Designing a minibinder against a weevil Mos1 transposase HTH domain protein

The binder covers a mostly helical surface where hydrophobic side chains lie among lysines and glutamates, with loops at the edges. This surface belongs to the Mos1 transposase HTH domain-containing protein of Rhynchophorus ferrugineus, and the 92-residue binder meets it with helices 1 and 3. All structures and outcomes here come from a structural model, so they are plausible predictions that no experiment has checked.

Target: MDKKEFRVLIKYCFVKGKNTVQAKTWLDAEFPDTTPGKSTIKYWYAKFTRGDMSTEDGERSGRPKEVFTEKNI

Starting binder: PSEEEELEEIERRIERIFRKIIRKIIMFYRNKEPDEEEIEELERDLREFRRLIRKYERDYGVGSEFYLMLYEDLKELYEDIKEEYERRRRAQ

Folding the sequences together gives this model.
Amino acid sequence: MDKKEFRVLIKYCFVKGKNTVQAKTWLDAEFPDTTPGKSTIKYWYAKFTRGDMSTEDGERSGRPKEVFTEKNI
Amino acid sequence: PSEEEELEEIERRIERIFRKIIRKIIMFYRNKEPDEEEIEELERDLREFRRLIRKYERDYGVGSEFYLMLYEDLKELYEDIKEEYERRRRAQ
Repeated sequence: MDKKEFRVLIKYCFVKGKNTVQAKTWLDAEFPDTTPGKSTIKYWYAKFTRGDMSTEDGERSGRPKEVFTEKNI
Repeated sequence: PSEEEELEEIERRIERIFRKIIRKIIMFYRNKEPDEEEIEELERDLREFRRLIRKYERDYGVGSEFYLMLYEDLKELYEDIKEEYERRRRAQ
């Protein structure tokens, strides 16, 4: 799962100057049960490299429809 | 101590406290229910993180905007955890 706490970890790695390989290695060692995948790290790194430091997932994250959560269904 | 040594020391402290905070947040999101002491400890850690970032900015004037963004992200996660803790306490 791509959770906001993992995006914060990826941002931390980016700010510290790790490349995506170094970030994956560090995350695997520090958080073995909850590590983001390589493609997720690369996605967020591309976004941060362009200066978009938001942890929100894209411009199309608006409310396309009211969706019941698992808890509400 | 040289300016380089002082800068390295404050950066090490910022990194240490960041790792401490994010580990707790991840643990609580994985369904480990925090007790009151753990919530209070997380709040104290967040205050220390912000304090170190402000000291870093004040003394060296470099790079603090990224740390402040990380702080705001962590604070938002903390508030979600605290709200869930308070909700569960009232349900008892």

Every change is to the binder. Each mutant is made from and compared with the working design, the best sequence up to that point.

1. Q: Binder I25, in helix 1, only grazes target E5. What does I25F do? A: The mutant scores below the working design and is dropped. Phenylalanine still only grazes E5, while the binder shifts and its I22 reaches target V8. The ring may disturb the fit without finding a surface of its own to cover.

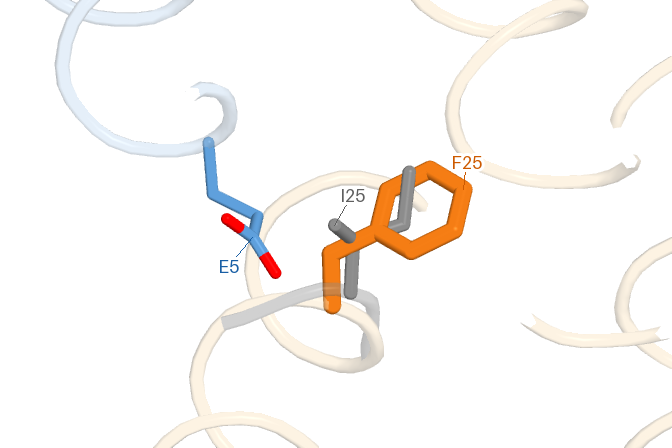
I25F near target E5, with the old binder overlaid on the new pose, the old side chain gray, the new one orange and target residues blue. Throughout, dashed lines are the polar contacts of just the one model drawn; the text goes by what most predictions agree on, which may be fewer bonds.

2. Q: Binder I22, in helix 1, rests against target L9. How does I22M fare? A: It scores above the starting sequence and becomes the working design. Methionine reaches target E5, V8 and F31 as well as L9, and binder Y67 gains a hydrogen bond to target K16. A longer, flexible side chain probably fills this largely hydrophobic patch better than branched isoleucine does.

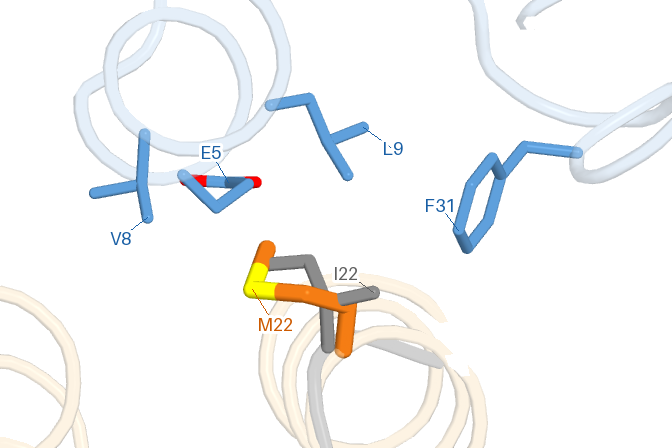
I22M with target E5, V8, L9 and F31, the old binder overlaid on the new pose.

3. Q: Binder M22 touches target E5, V8, L9 and F31, and binder L77, in helix 3, touches target K4, E5 and V8. What comes of M22I+L77K? A: The pair scores far below the working design and is discarded. The model cannot place the binder with confidence. Since the starting design forms an interface with I22, the lysine is the likelier cause, perhaps because it puts a positive charge beside target V8 and K4.

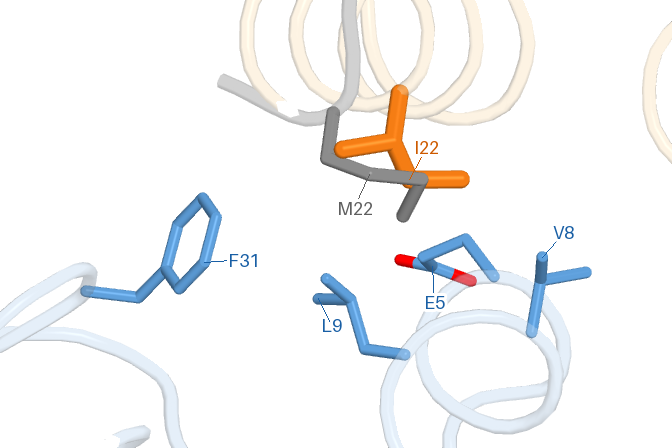
The M22I change with target E5, V8, L9 and F31.

4. Q: Binder R19, in helix 1, lies against target W26 and E30 and forms a salt bridge with E30. What about R19K? A: This mutant scores above the working design and replaces it. Lysine keeps those interactions and adds contact with target F31. Its slimmer end may let it settle more easily beside the aromatic rings.

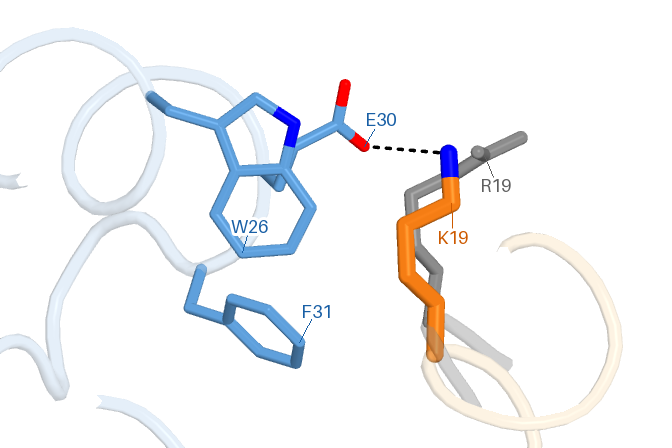
R19K with target W26, E30 and F31.

5. Q: Binder F18, in helix 1, covers target V8, L9 and Y12. What happens with F18S? A: It scores far below the working design, so F18 stays. Serine just brushes Y12, and binder E15 loses its contact with target W26 and its packing against Y12. Binder M22 and F66 now reach Y12, but a small polar residue probably leaves too much hydrophobic surface unfilled.

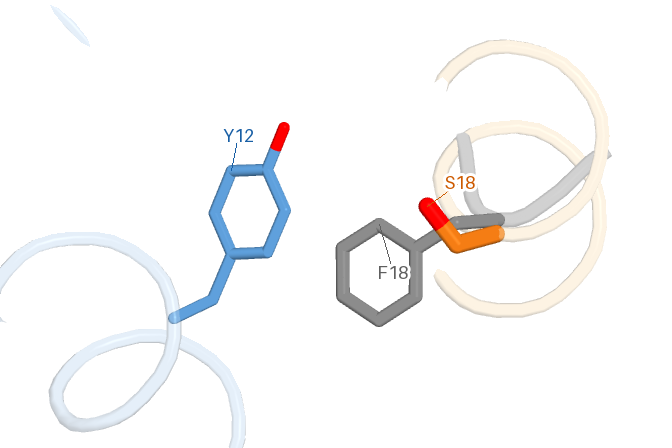
F18S beside target Y12, the old binder overlaid on the new pose.

6. Q: Binder E84, in helix 3, touches target V67. Where does E84D land? A: It scores about level with the working design and is not kept. The shorter aspartate has no consistent partner on the target, which suggests that the V67 contact contributes little.

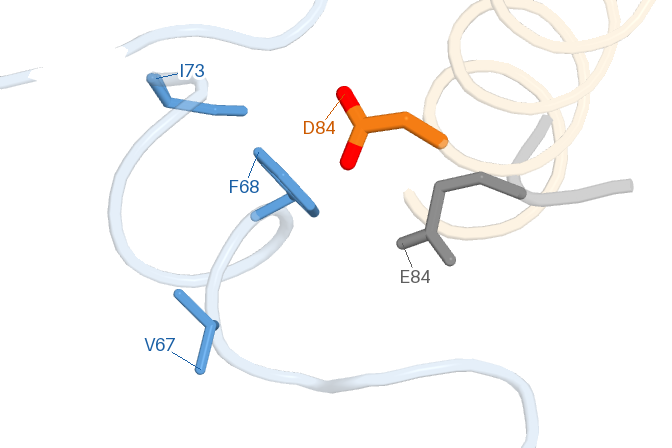
E84D with target V67, F68 and I73.

7. Q: Binder K19 meets target W26, E30 and F31, pairing its charge with E30. What is the effect of K19W? A: The mutant scores far below the working design and is set aside. Tryptophan touches target L9, W26 and F31 but loses E30. The binder moves, and its E15 loses the hydrogen bonds to target Y12 and W26. The bulky ring plausibly pushes helix 1 out of place.

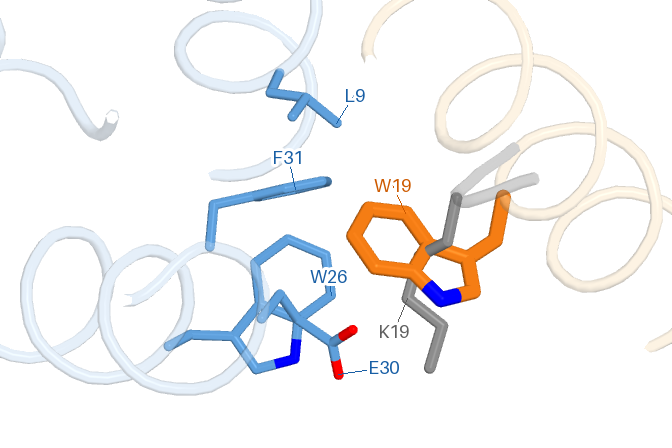
K19W with target L9, W26, E30 and F31.

8. Q: Binder R30, in helix 1, leans on target loop residue T34. Does R30K matter? A: The two versions score about the same, and R30 remains. Lysine makes only glancing contact with target D33, T34, T69 and E70, as fits a tolerant position at the rim.

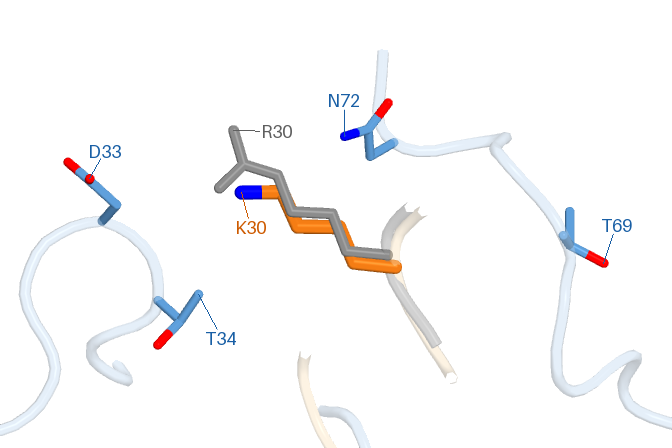
R30K with target D33, T34, T69 and N72.

9. Q: Binder M22 spans target E5, V8, L9 and F31, while binder D73, in helix 3, touches target V8 and forms a salt bridge with target K11. How does M22L+D73Q compare? A: Together they score far below the working design, and neither is kept. Leucine misses V8, and glutamine trades the salt bridge for a hydrogen bond to target T55. The binder repositions, and its E15 separates from target W26. Poorer packing, the lost charge pair or both could be responsible.

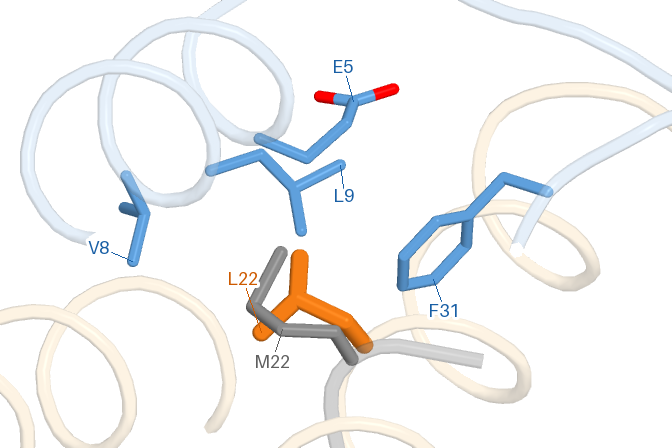
The M22L change with target E5, V8, L9 and F31.

10. Q: In helix 1, the backbone of binder F28 hydrogen-bonds to that of target F68, and binder R30 touches target T34. What follows from F28Y+R30S? A: The mutant scores on a par with the working design, which stands. Neither new residue keeps a lasting hold on the target, so both old contacts appear dispensable.

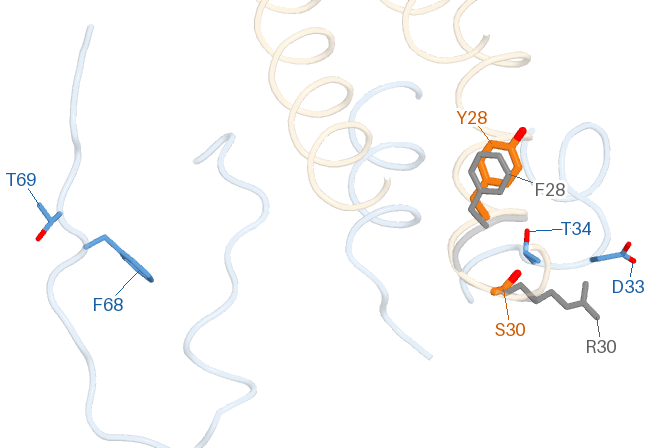
F28Y+R30S with target D33, T34, F68 and T69.

11. Q: Binder E11, in helix 1, has slight contact with target K16. What does E11D bring? A: It scores much the same as the working design and is not adopted. Aspartate forms a salt bridge with K16, but a charge pair at the edge may gain little in competition with water.

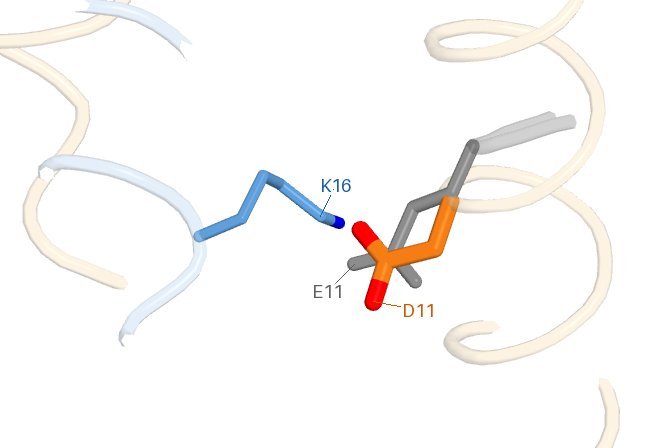
E11D beside target K16.

12. Q: Binder K19 contacts target W26 and F31 and forms a salt bridge with target E30. How does K19V turn out? A: It scores about even with the working design, and K19 stays. Valine keeps W26 and F31 but gives up E30. The salt bridge therefore seems optional. Taken with the arginine and tryptophan results, this suggests that the site favors meeting the rings without excess bulk.

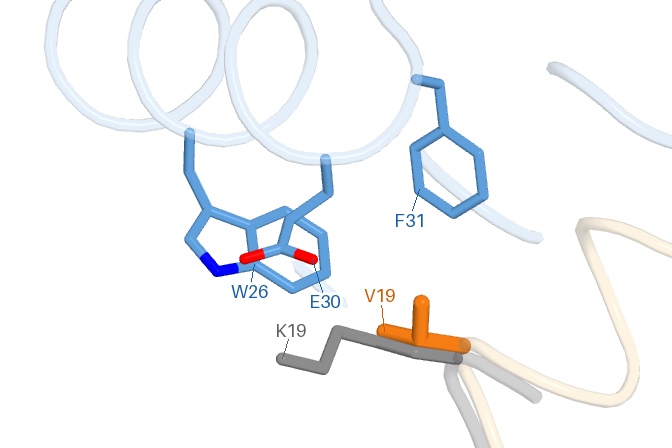
K19V with target W26, E30 and F31.

13. Q: In helix 3, binder F66 touches target V15, and binder L77 touches target K4, E5 and V8. What results from F66G+L77F? A: The pair scores above the working design, and both changes are carried forward. Glycine hardly reaches V15, F77 keeps the leucine's partners, and binder R30 leaves target T34. The new ring may cover that patch more fully, or removing F66 may ease crowding. Neither change is tested alone, so the credit cannot be assigned.

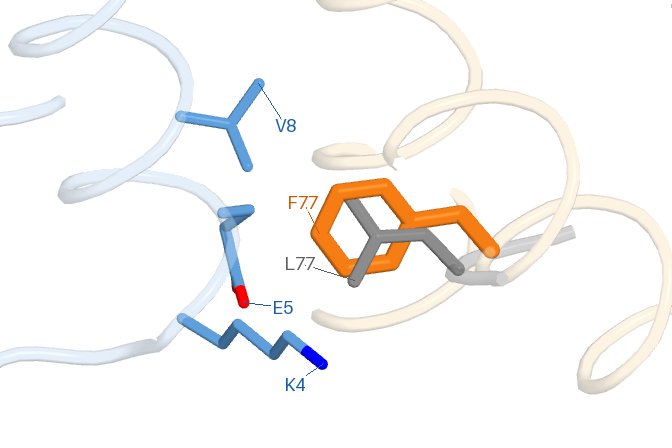
The L77F change with target K4, E5 and V8.

14. Q: Binder Y67, in helix 3, lies against target V15 and K16 and hydrogen-bonds to K16, while binder D73 meets target V8 and K11. What does Y67E+D73E do? A: It scores below the working design and is left behind. E67 only skims V15 and K16, whereas E73 keeps V8 and the K11 salt bridge and adds a hydrogen bond to target T55. Losing the tyrosine's packing is the likelier cost, though the two effects are not separated.

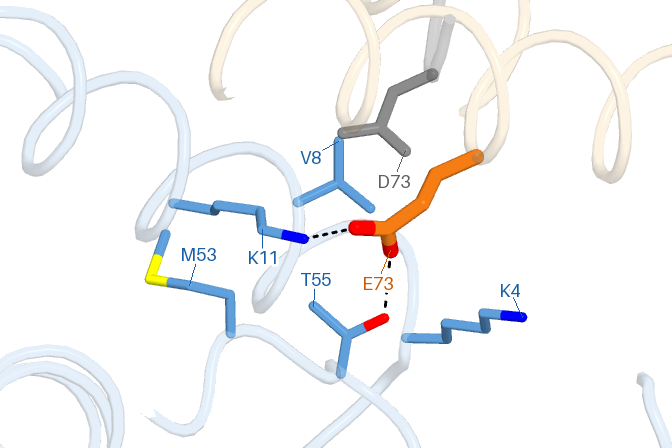
The D73E change with target K4, V8, K11, M53 and T55.

15. Q: Binder I26, in helix 1, contacts target E5, F31 and T34. How does I26V do? A: It scores neither clearly above nor below the working design, so I26 is retained. Valine keeps E5 and T34 but falls short of F31, perhaps at little cost because binder K19, M22 and R23 also cover that ring.

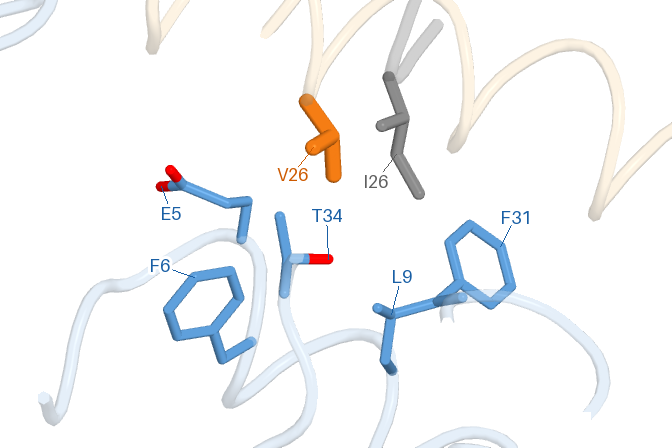
I26V with target E5, F6, L9, F31 and T34.

16. Q: Binder Y29, in helix 1, rests on target E5, and binder E84 now has no regular partner on the target. What about Y29A+E84Q? A: The mutant scores roughly level with the working design and is passed over. Alanine scarcely meets E5, Q84 stays unengaged, and binder R30 regains target T34. Both changed positions appear peripheral.

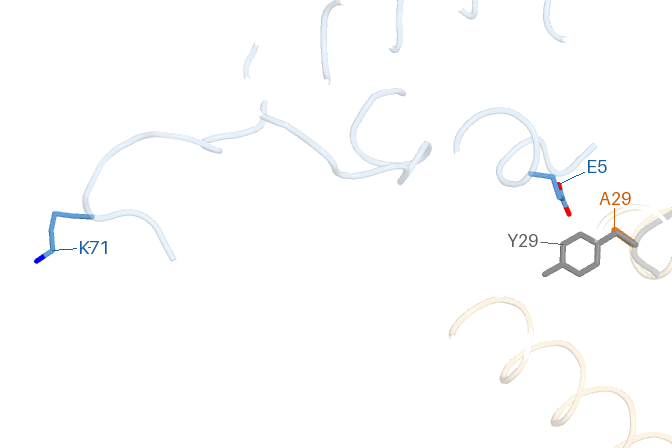
The Y29A change with target E5 and K71.

17. Q: Binder E15, in helix 1, sits against target Y12 and W26 and hydrogen-bonds to both. What is the result of E15R? A: It scores below the working design, and E15 is kept. Arginine retains only a faint contact with Y12. Glutamate can accept hydrogen bonds from the tyrosine hydroxyl and the tryptophan NH, a role that arginine, a donor, probably cannot fill.

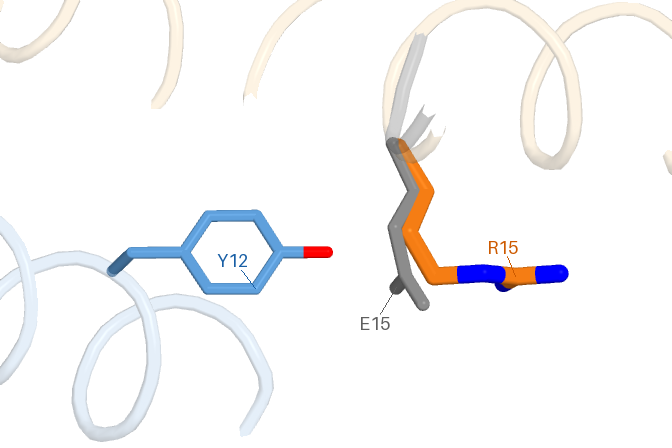
E15R beside target Y12, the old binder overlaid on the new pose.

The best design overall is mutant 13, which carries R19K+I22M+F66G+L77F. It scores far above the start, and its interface is predicted with confidence.

Final binder: PSEEEELEEIERRIERIFKKIMRKIIMFYRNKEPDEEEIEELERDLREFRRLIRKYERDYGVGSEGYLMLYEDLKEFYEDIKEEYERRRRAQ

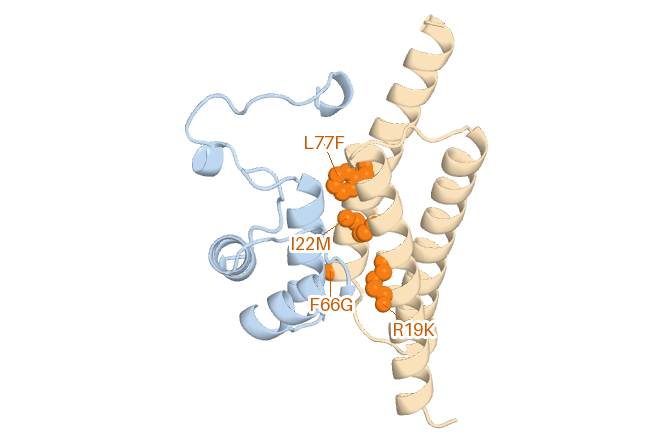
The whole final complex, with the target pale blue, the binder pale orange and side chains that differ from the start as orange spheres.

What does this target want from a binder? The predictions favor hydrophobic cover over target V8, L9, Y12 and F31, with a large ring at binder position 18 and methionine at 22. Binder 77 appears to need a hydrophobic side chain, and phenylalanine there does well alongside glycine at 66. At binder 19, lysine or valine suits target W26 and F31.

Around this core, the model favors glutamate at binder 15 to hydrogen-bond with target Y12 and W26. Tyrosine at binder 67, against target V15 and K16, and an acidic residue at 73, opposite target K11, also look worth keeping, though the evidence comes from paired changes. Binder positions 11, 26, 28, 29, 30 and 84 tolerate the substitutions tried.

The predictions argue against a small polar residue at binder 18, bulky rings at 19 or 25, arginine at 15 and probably lysine at 77. Overall, they favor close hydrophobic fit and well-placed hydrogen bonds over an extra salt bridge at the rim.